Designing a minibinder against a cyanobacterial barstar family protein

The target is a barstar family protein from Cyanophyceae, and the sequence used here may be a single domain of it. The binding site spans two helical stretches and the loop between them, with exposed hydrophobic side chains flanked by arginines.

Target sequence: MKPEYVLDGRRTTTLETFYAEVGQVLLNGQPWGENLDALHDVLRGDYGHLPETFRLVWQHTQVAQTALGYPHTIAQLTQRLRDCHPTVLIKTAWALRTALRGQGPTVYDWLVALIREHPNVELVLIE

Starting binder, a helical protein of 63 residues: SRRELLLEIADDLIDFIEKLKKAGKLKEAEKFAEMLKKAVIIDGLSKEDREEVYKKIEEVLNS

Structure prediction before any mutation:
Amino acid sequence: MKPEYVLDGRRTTTLETFYAEVGQVLLNGQPWGENLDALHDVLRGDYGHLPETFRLVWQHTQVAQTALGYPHTIAQLTQRLRDCHPTVLIKTAWALRTALRGQGPTVYDWLVALIREHPNVELVLIE
Amino acid sequence: SRRELLLEIADDLIDFIEKLKKAGKLKEAEKFAEMLKKAVIIDGLSKEDREEVYKKIEEVLNS
């Protein structure tokens, strides 16, 4: 029987609150890096409290998906454009342009794809 | 095409540089301009196309 961790989509309505929910649910309230690169490290088990394999259940994903939609994605990409390295500048600007047109992946999509890169994590999405 | 997309995105970024300058953020506009100049080399824009981008950047910074 796999250990199970439950994220509440009603609390994960920004990228920042998603990071907070991860910290509370997966890391028992311990501070962590709170960025996408650090999230890979969390899911990899680098923080020491997670089992080698586990289920991650994200509940109320329609709420999360709506809140993490294109308006939030545009805000996130705009901030990243200001802070990015030249190697990713044009790629980031293209992603922002695409999001401004209501196309391409949203922050919700980024998070789902990121979690799915980790085969030790069984992601379950419940609307 | 990839070339056309790169030039369109460069124009969008030049517009962003202009907005920064008009908002009184000249240091940030200059920093972003230097980032764009590097980015077009890294992404493989031809010398002729890069020179046009550089010209547009200078026109914005000097306007």

The binder's first helix lies against target Leu81, Leu89, Ile90, Ala93, Trp94 and Arg97. Its second helix shares part of that surface and also reaches target Arg82 and the loop residues Cys84, Pro86 and Thr87. All structures and binding effects described here come from computation, not from measurement.

The first design carries Asp43Tyr. Once this mutation is made, the binder is predicted to grip the target far more loosely than the starting design does. Binder Asp43, in the second helix, rests against target Ile90, whereas the tyrosine variant cannot be placed reliably on the target. A ring might seem a good partner for isoleucine, but there may be too little room for it here.

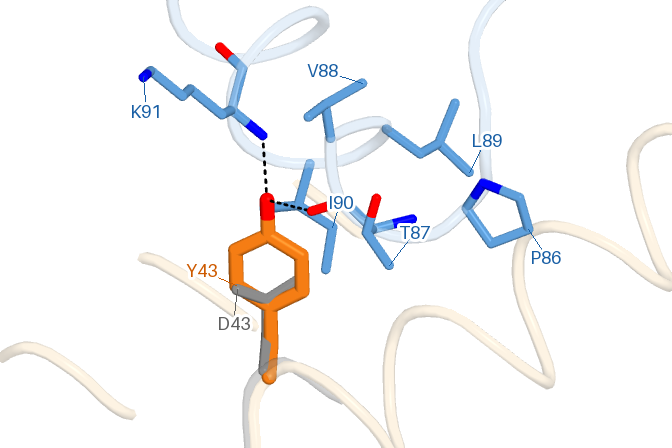
Asp43Tyr, with the old side chain in gray, the new one in orange and target residues, including Thr87, Ile90 and Lys91, in blue. Only one of the repeated predictions is pictured each time, with dashes for its possible hydrogen bonds; the description keeps to bonds found in a majority of the models.

Leu5Phe versus the starting design: about equivalent in predicted binding. Binder Leu5, in the first helix, contacts target Trp94. Phenylalanine keeps that contact and also reaches target Ile90, but the added contact brings no clear benefit, so leucine stays.

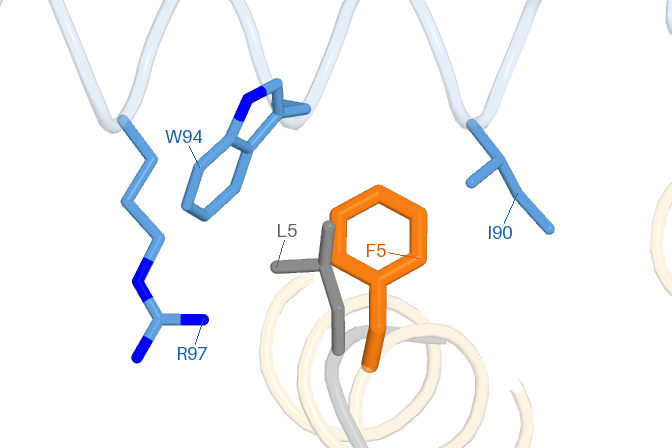
Leu5Phe beside target Ile90, Trp94 and Arg97.

The Leu13Pro variant shows greatly reduced binding in the model. Binder Leu13 sits in the first helix against target Leu81, Leu89 and Ala93, and with proline no dependable complex emerges. Proline lacks the backbone amide hydrogen that a helix needs, so it probably distorts the helix as well as removing hydrophobic surface.

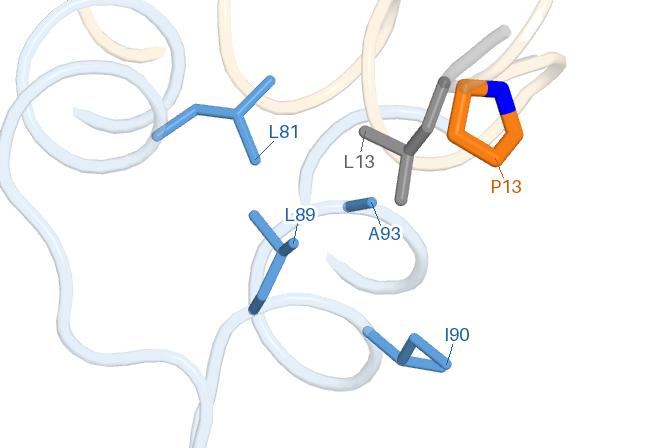
Leu13Pro laid onto the earlier design's pose, with target Leu81, Leu89, Ile90 and Ala93.

Following Leu36Ala, the target is expected to be bound far worse than by the starting design. Binder Leu36, in the second helix, only grazes target Leu89, yet the alanine variant has no well-defined binding position. So slight a contact does not explain the loss. The leucine may instead support the packing of the binder's own helices.

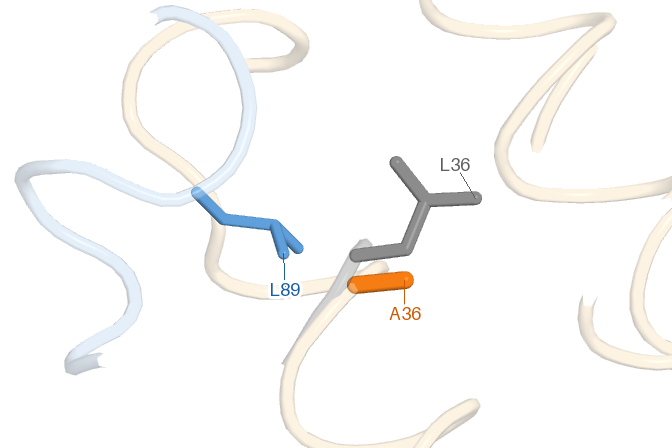
Leu36Ala superimposed on the earlier design's pose, with target Leu89.

Once Val40Trp is made, the predicted grip is far looser than that of the starting design. Binder Val40, in the second helix, lightly touches target Ile90, and with tryptophan the placement of the binder becomes uncertain. A light contact need not mean spare room, and the large indole ring probably does not fit.

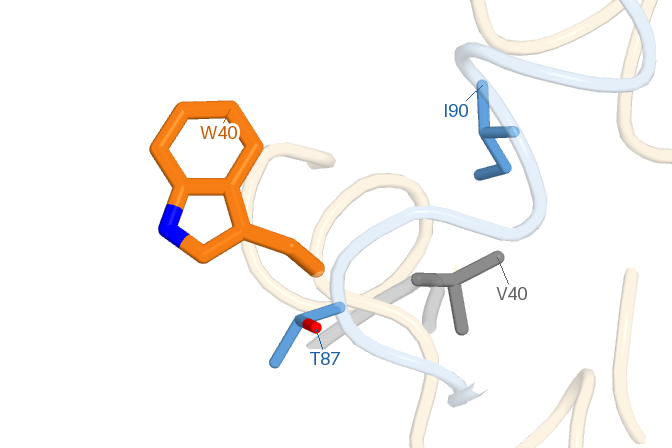
Val40Trp laid onto the earlier design's pose, near target Thr87 and Ile90.

Glu8Tyr versus the starting design: far weaker in predicted binding. Binder Glu8, in the first helix, forms a salt bridge with target Arg97. Tyrosine lies against the same arginine and hydrogen bonds to it, but carries no charge. This suggests that the charge pairing is worth more here than a neutral contact.

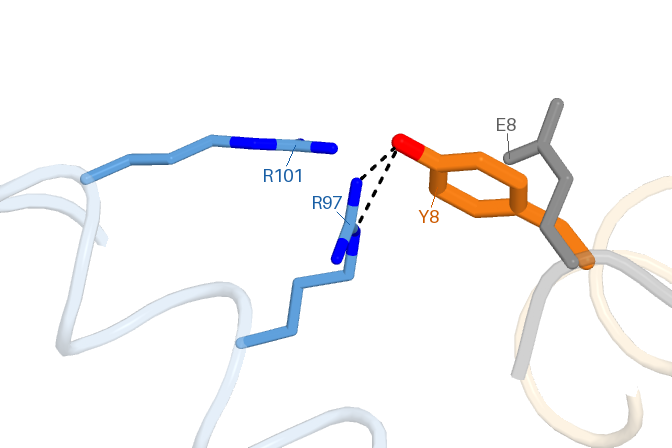
Glu8Tyr with target Arg97 and Arg101.

The Phe32Val variant shows improved binding in the model and becomes the best design so far. Binder Phe32, in the second helix, presses against target Leu81 and Leu89, while valine only brushes these residues and Arg82. Elsewhere, binder Phe16 gains contact with target Thr78 and Leu81, and binder Met35 loses contact with target Leu89. A plausible reading is that removing one bulky ring lets a neighbouring ring settle onto the target.

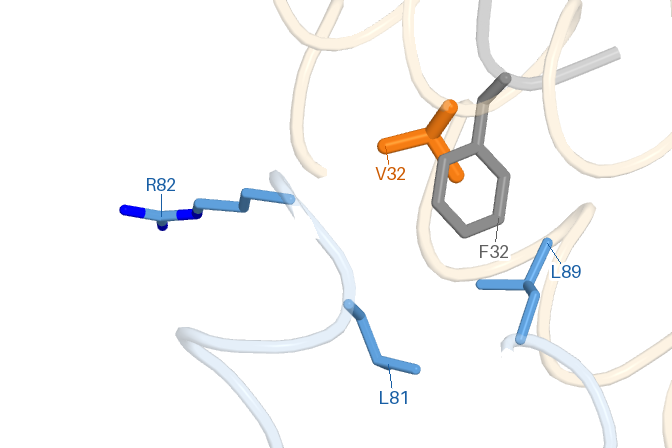
Phe32Val with target Leu81, Arg82 and Leu89.

Following Phe16Trp, the target is expected to be bound far worse than by the best design so far, which now carries Val32. Binder Phe16, in the first helix, lies against target Thr78, Leu81 and Arg82. Tryptophan keeps Leu81 and Arg82 but loses Thr78. Both side chains are aromatic, so the size and shape of the ring appear to matter.

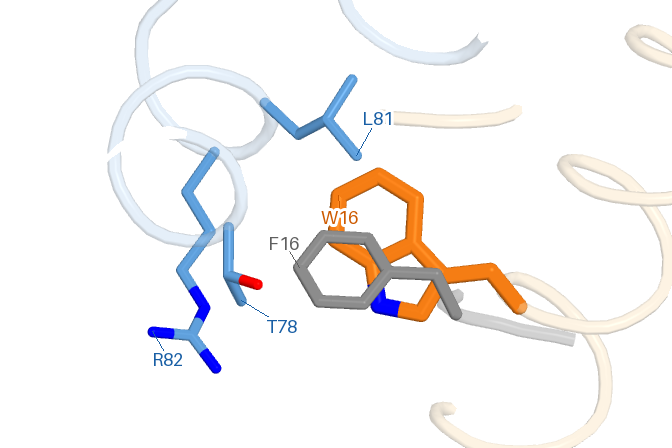
Phe16Trp with target Thr78, Leu81 and Arg82.

Once Ile9Met/Leu13Asp/Met35Gln is made, the binder is predicted to hold the target far more loosely than the best design so far does. Beforehand, binder Ile9 contacts target Ile90, Ala93, Trp94 and Arg97, binder Leu13 contacts target Leu81, Leu89 and Ala93, and binder Met35 contacts target Pro86. Afterwards, no reliable arrangement is found. Burying a charged aspartate in a hydrophobic patch is a likely cost, although the three effects cannot be separated.

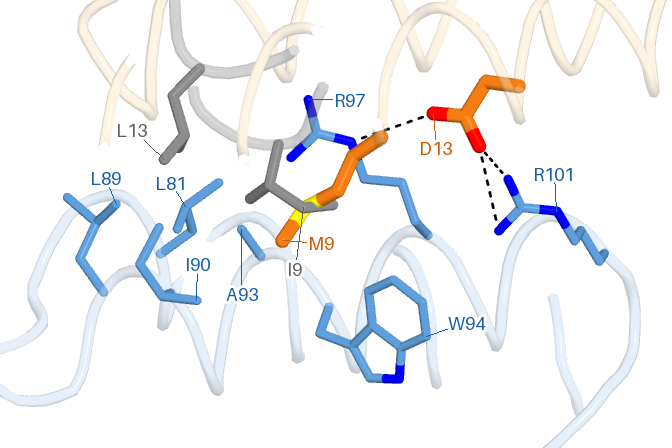
Ile9Met and Leu13Asp with target residues including Leu81, Leu89, Ile90, Ala93 and Trp94.

Leu5Gln/Glu8Arg/Glu28Tyr versus the best design so far: far weaker, by prediction. Binder Leu5 covers target Trp94, while binder Glu8 and Glu28 form salt bridges with target Arg97 and Arg82, respectively. The variant has no settled position on the target. It offers the tryptophan a polar partner, Arg97 a like charge and Arg82 a neutral ring, and any of these could contribute.

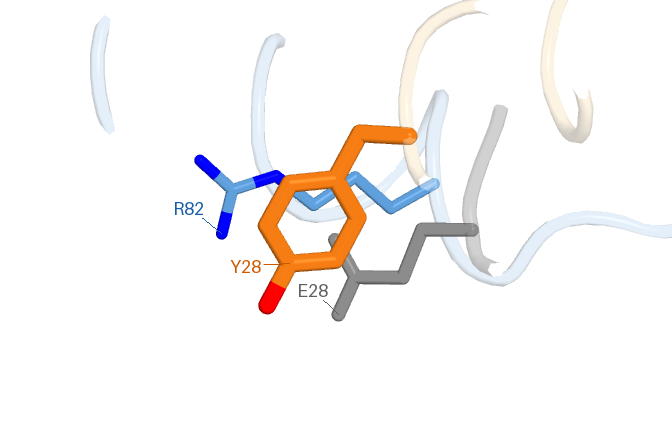
Glu28Tyr with target Arg82.

The Ile42Ala variant shows sharply reduced computed binding. Binder Ile42, late in the second helix, sits against Pro86 and Thr87 of the target loop, and with alanine the complex is no longer well defined. A methyl group is probably too short to cover this loop.

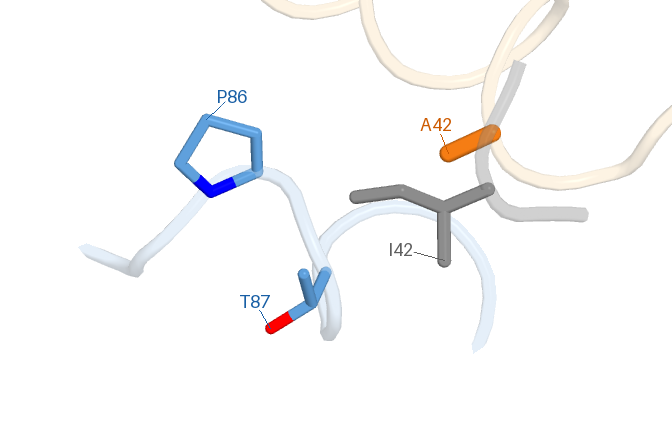
Ile42Ala with target Pro86 and Thr87.

Following Leu5Phe, now made alongside Val32, the target is predicted to be bound better than by the best design so far, and the mutation is carried forward. As before, leucine contacts target Trp94 and phenylalanine adds Ile90, while this time binder Ile9 loses contact with target Ala93. The same mutation makes little difference in the starting design, so its value seems to depend on position 32, although the contacts do not show why.

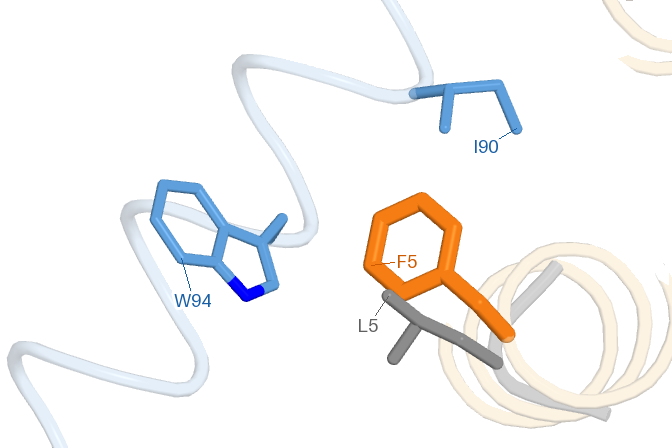
Leu5Phe with target Ile90 and Trp94.

Once Glu28Lys/Met35Phe/Ala39Asn is made, the modelled grip is far looser than that of the best design so far. Along the binder's second helix, Glu28 pairs with target Arg82, Met35 meets target Pro86, and Ala39 fits against target Leu89 and Ile90. The variant cannot be positioned with confidence. Lysine may repel the arginine and asparagine may crowd a hydrophobic spot, but no single mutation can be blamed.

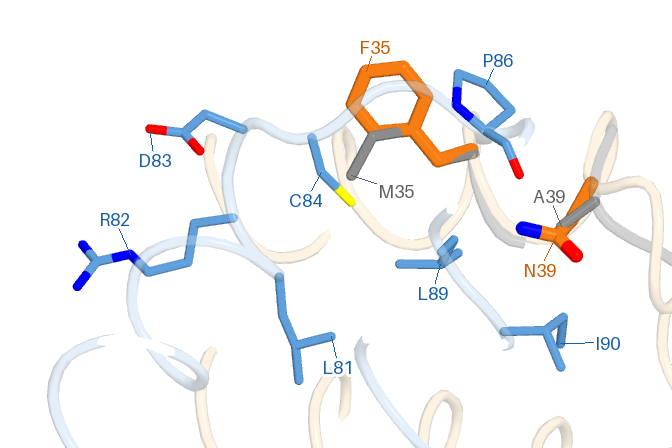
Met35Phe and Ala39Asn laid onto the earlier design's pose, with target residues including Cys84, Pro86, Leu89 and Ile90.

Val32Leu versus the best design so far: weaker in predicted binding. Where binder Val32 only skims the target, leucine packs against target Leu89. However, target Arg82 loses both its contact with binder Phe16 and its salt bridge with binder Glu28. Leucine and phenylalanine each touch the target more than valine and each fare worse, which suggests that bulk here interferes with neighbouring contacts.

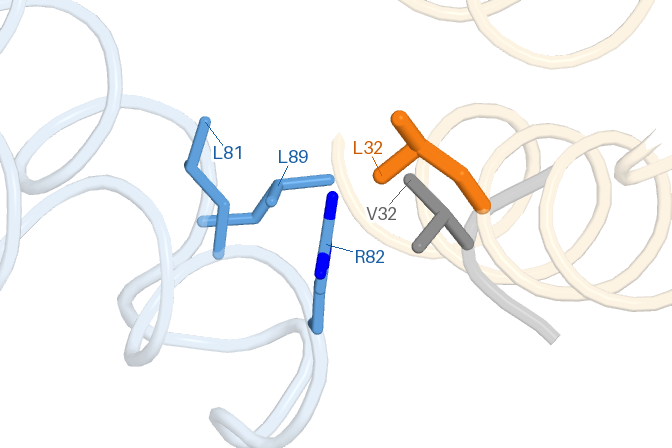
Val32Leu with target Leu81, Arg82 and Leu89.

The Leu13Ile/Leu45Phe/Ile57Ala variant shows improved predicted binding, and all three mutations enter the best design so far. At binder position 13, isoleucine keeps target Leu89 and Ala93 but exchanges Leu81 for Ile90. Binder Leu45, in a loop, has no lasting target contact, while phenylalanine just reaches Ile90. Position 57, in the binder's third helix, makes no consistent target contact with either side chain. Elsewhere, binder Ile9 regains target Ala93, binder Leu36 settles against target Leu89, and binder Phe5 loses target Ile90. The gain may reflect a general repacking, and it cannot be assigned to one mutation.

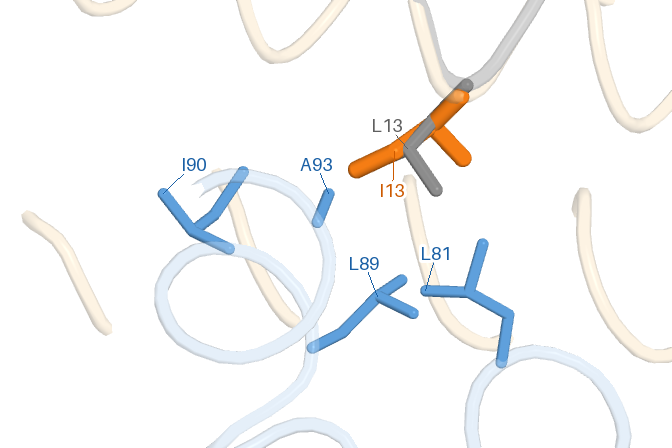
Leu13Ile with target Leu81, Leu89, Ile90 and Ala93.

Following Ala39Pro, the target is expected to be bound far worse than by the best design so far. Binder Ala39 rests on target Leu89, and the proline variant yields no trustworthy complex. As at position 13, proline probably disrupts a helix that presents several interface residues.

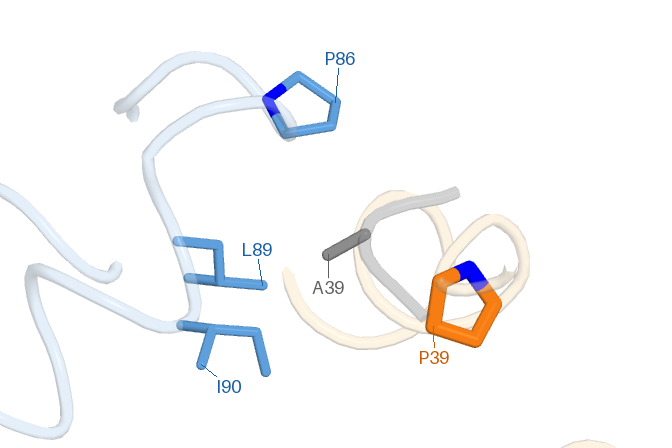
Ala39Pro superimposed on the earlier design's pose, with target Pro86, Leu89 and Ile90.

Once Met35Lys is made, the binder is predicted to grip about as tightly as the best design so far, so methionine stays. Binder Met35 contacts target Pro86. Lysine lies along target Cys84, His85, Pro86 and Leu89 and hydrogen bonds to the backbone of Leu81, Arg82 and Cys84. Backbone carbonyls at the end of a helix suit a positive charge, but the cost of taking lysine out of water may cancel the benefit.

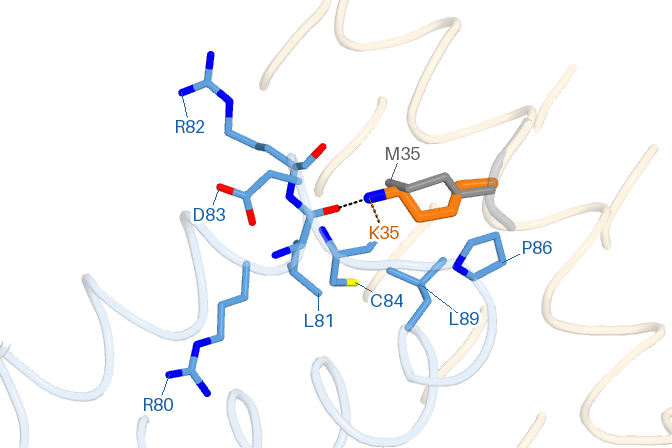
Met35Lys with target residues including Leu81, Arg82, Cys84, Pro86 and Leu89.

Phe5Met/Ala39Val/Phe45Gln versus the best design so far: far weaker in the model. Binder Phe5 contacts target Trp94, binder Ala39 contacts target Leu89, and binder Phe45 grazes target Ile90, whereas the variant finds no clear seat on the target. Valine may be too wide for the alanine's space, and losing the aromatic rings may also matter, but this design does not distinguish the causes.

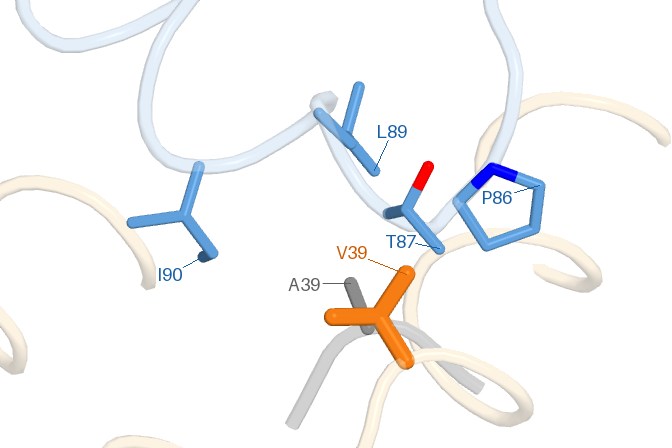
Ala39Val laid onto the earlier design's pose, with target Pro86, Thr87, Leu89 and Ile90.

The Met35Tyr variant shows essentially unchanged predicted binding and is not carried forward. Tyrosine keeps the methionine's contact with target Pro86 and adds Cys84. Meanwhile, binder Ala39 gains target Pro86 and binder Leu36 loses target Leu89. Together with the lysine result, this suggests that position 35 accepts quite different large side chains.

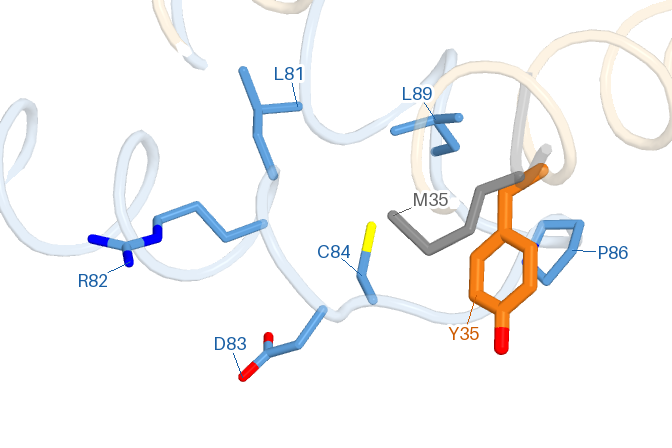
Met35Tyr with target residues including Cys84, Pro86 and Leu89.

The best design overall is Leu5Phe/Leu13Ile/Phe32Val/Leu45Phe/Ile57Ala. It is predicted to bind far better than the starting design, and its interface is modelled with confidence.

Final sequence: SRREFLLEIADDIIDFIEKLKKAGKLKEAEKVAEMLKKAVIIDGFSKEDREEVYKKAEEVLNS

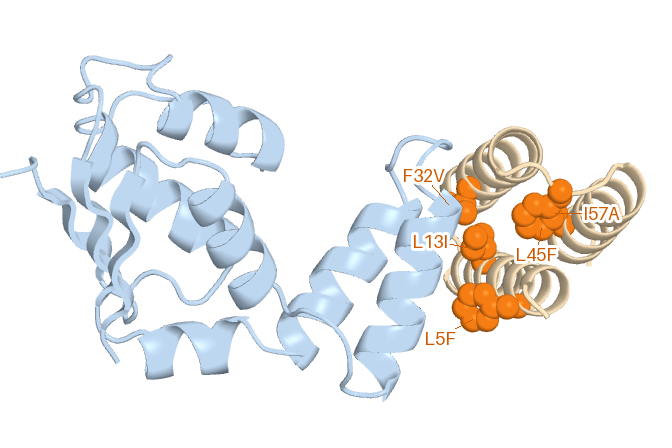
The whole final complex, with the target in pale blue, the binder in pale orange and the side chains that differ from the start as orange spheres.

For this target, the predictions favor a closely fitted hydrophobic face. On the binder's first helix, Phe5 meets target Trp94, the branched Ile9 and Ile13 cover the patch around target Leu89, Ile90 and Ala93, and position 16 prefers phenylalanine to tryptophan against target Thr78, Leu81 and Arg82. On the second helix, Leu36 and the small Ala39 meet target Leu89, Ile42 covers target Pro86 and Thr87, and Asp43 lies against target Ile90. Binder position 32 does best with the compact valine, while position 35 tolerates methionine, lysine or tyrosine.

Around this face, the predictions favor acidic partners for the target's arginines. Binder Glu8 and Asp12 pair with Arg97 and binder Glu28 with Arg82, although only Glu8 is tested on its own. They disfavor proline in the interface helices, trimming binder Leu36 or Ile42 to alanine, and large rings at binder positions 40 and 43. Less certainly, because the evidence comes from combined mutations, they also disfavor polar side chains against the hydrophobic patch and positive charges in place of the salt-bridging glutamates.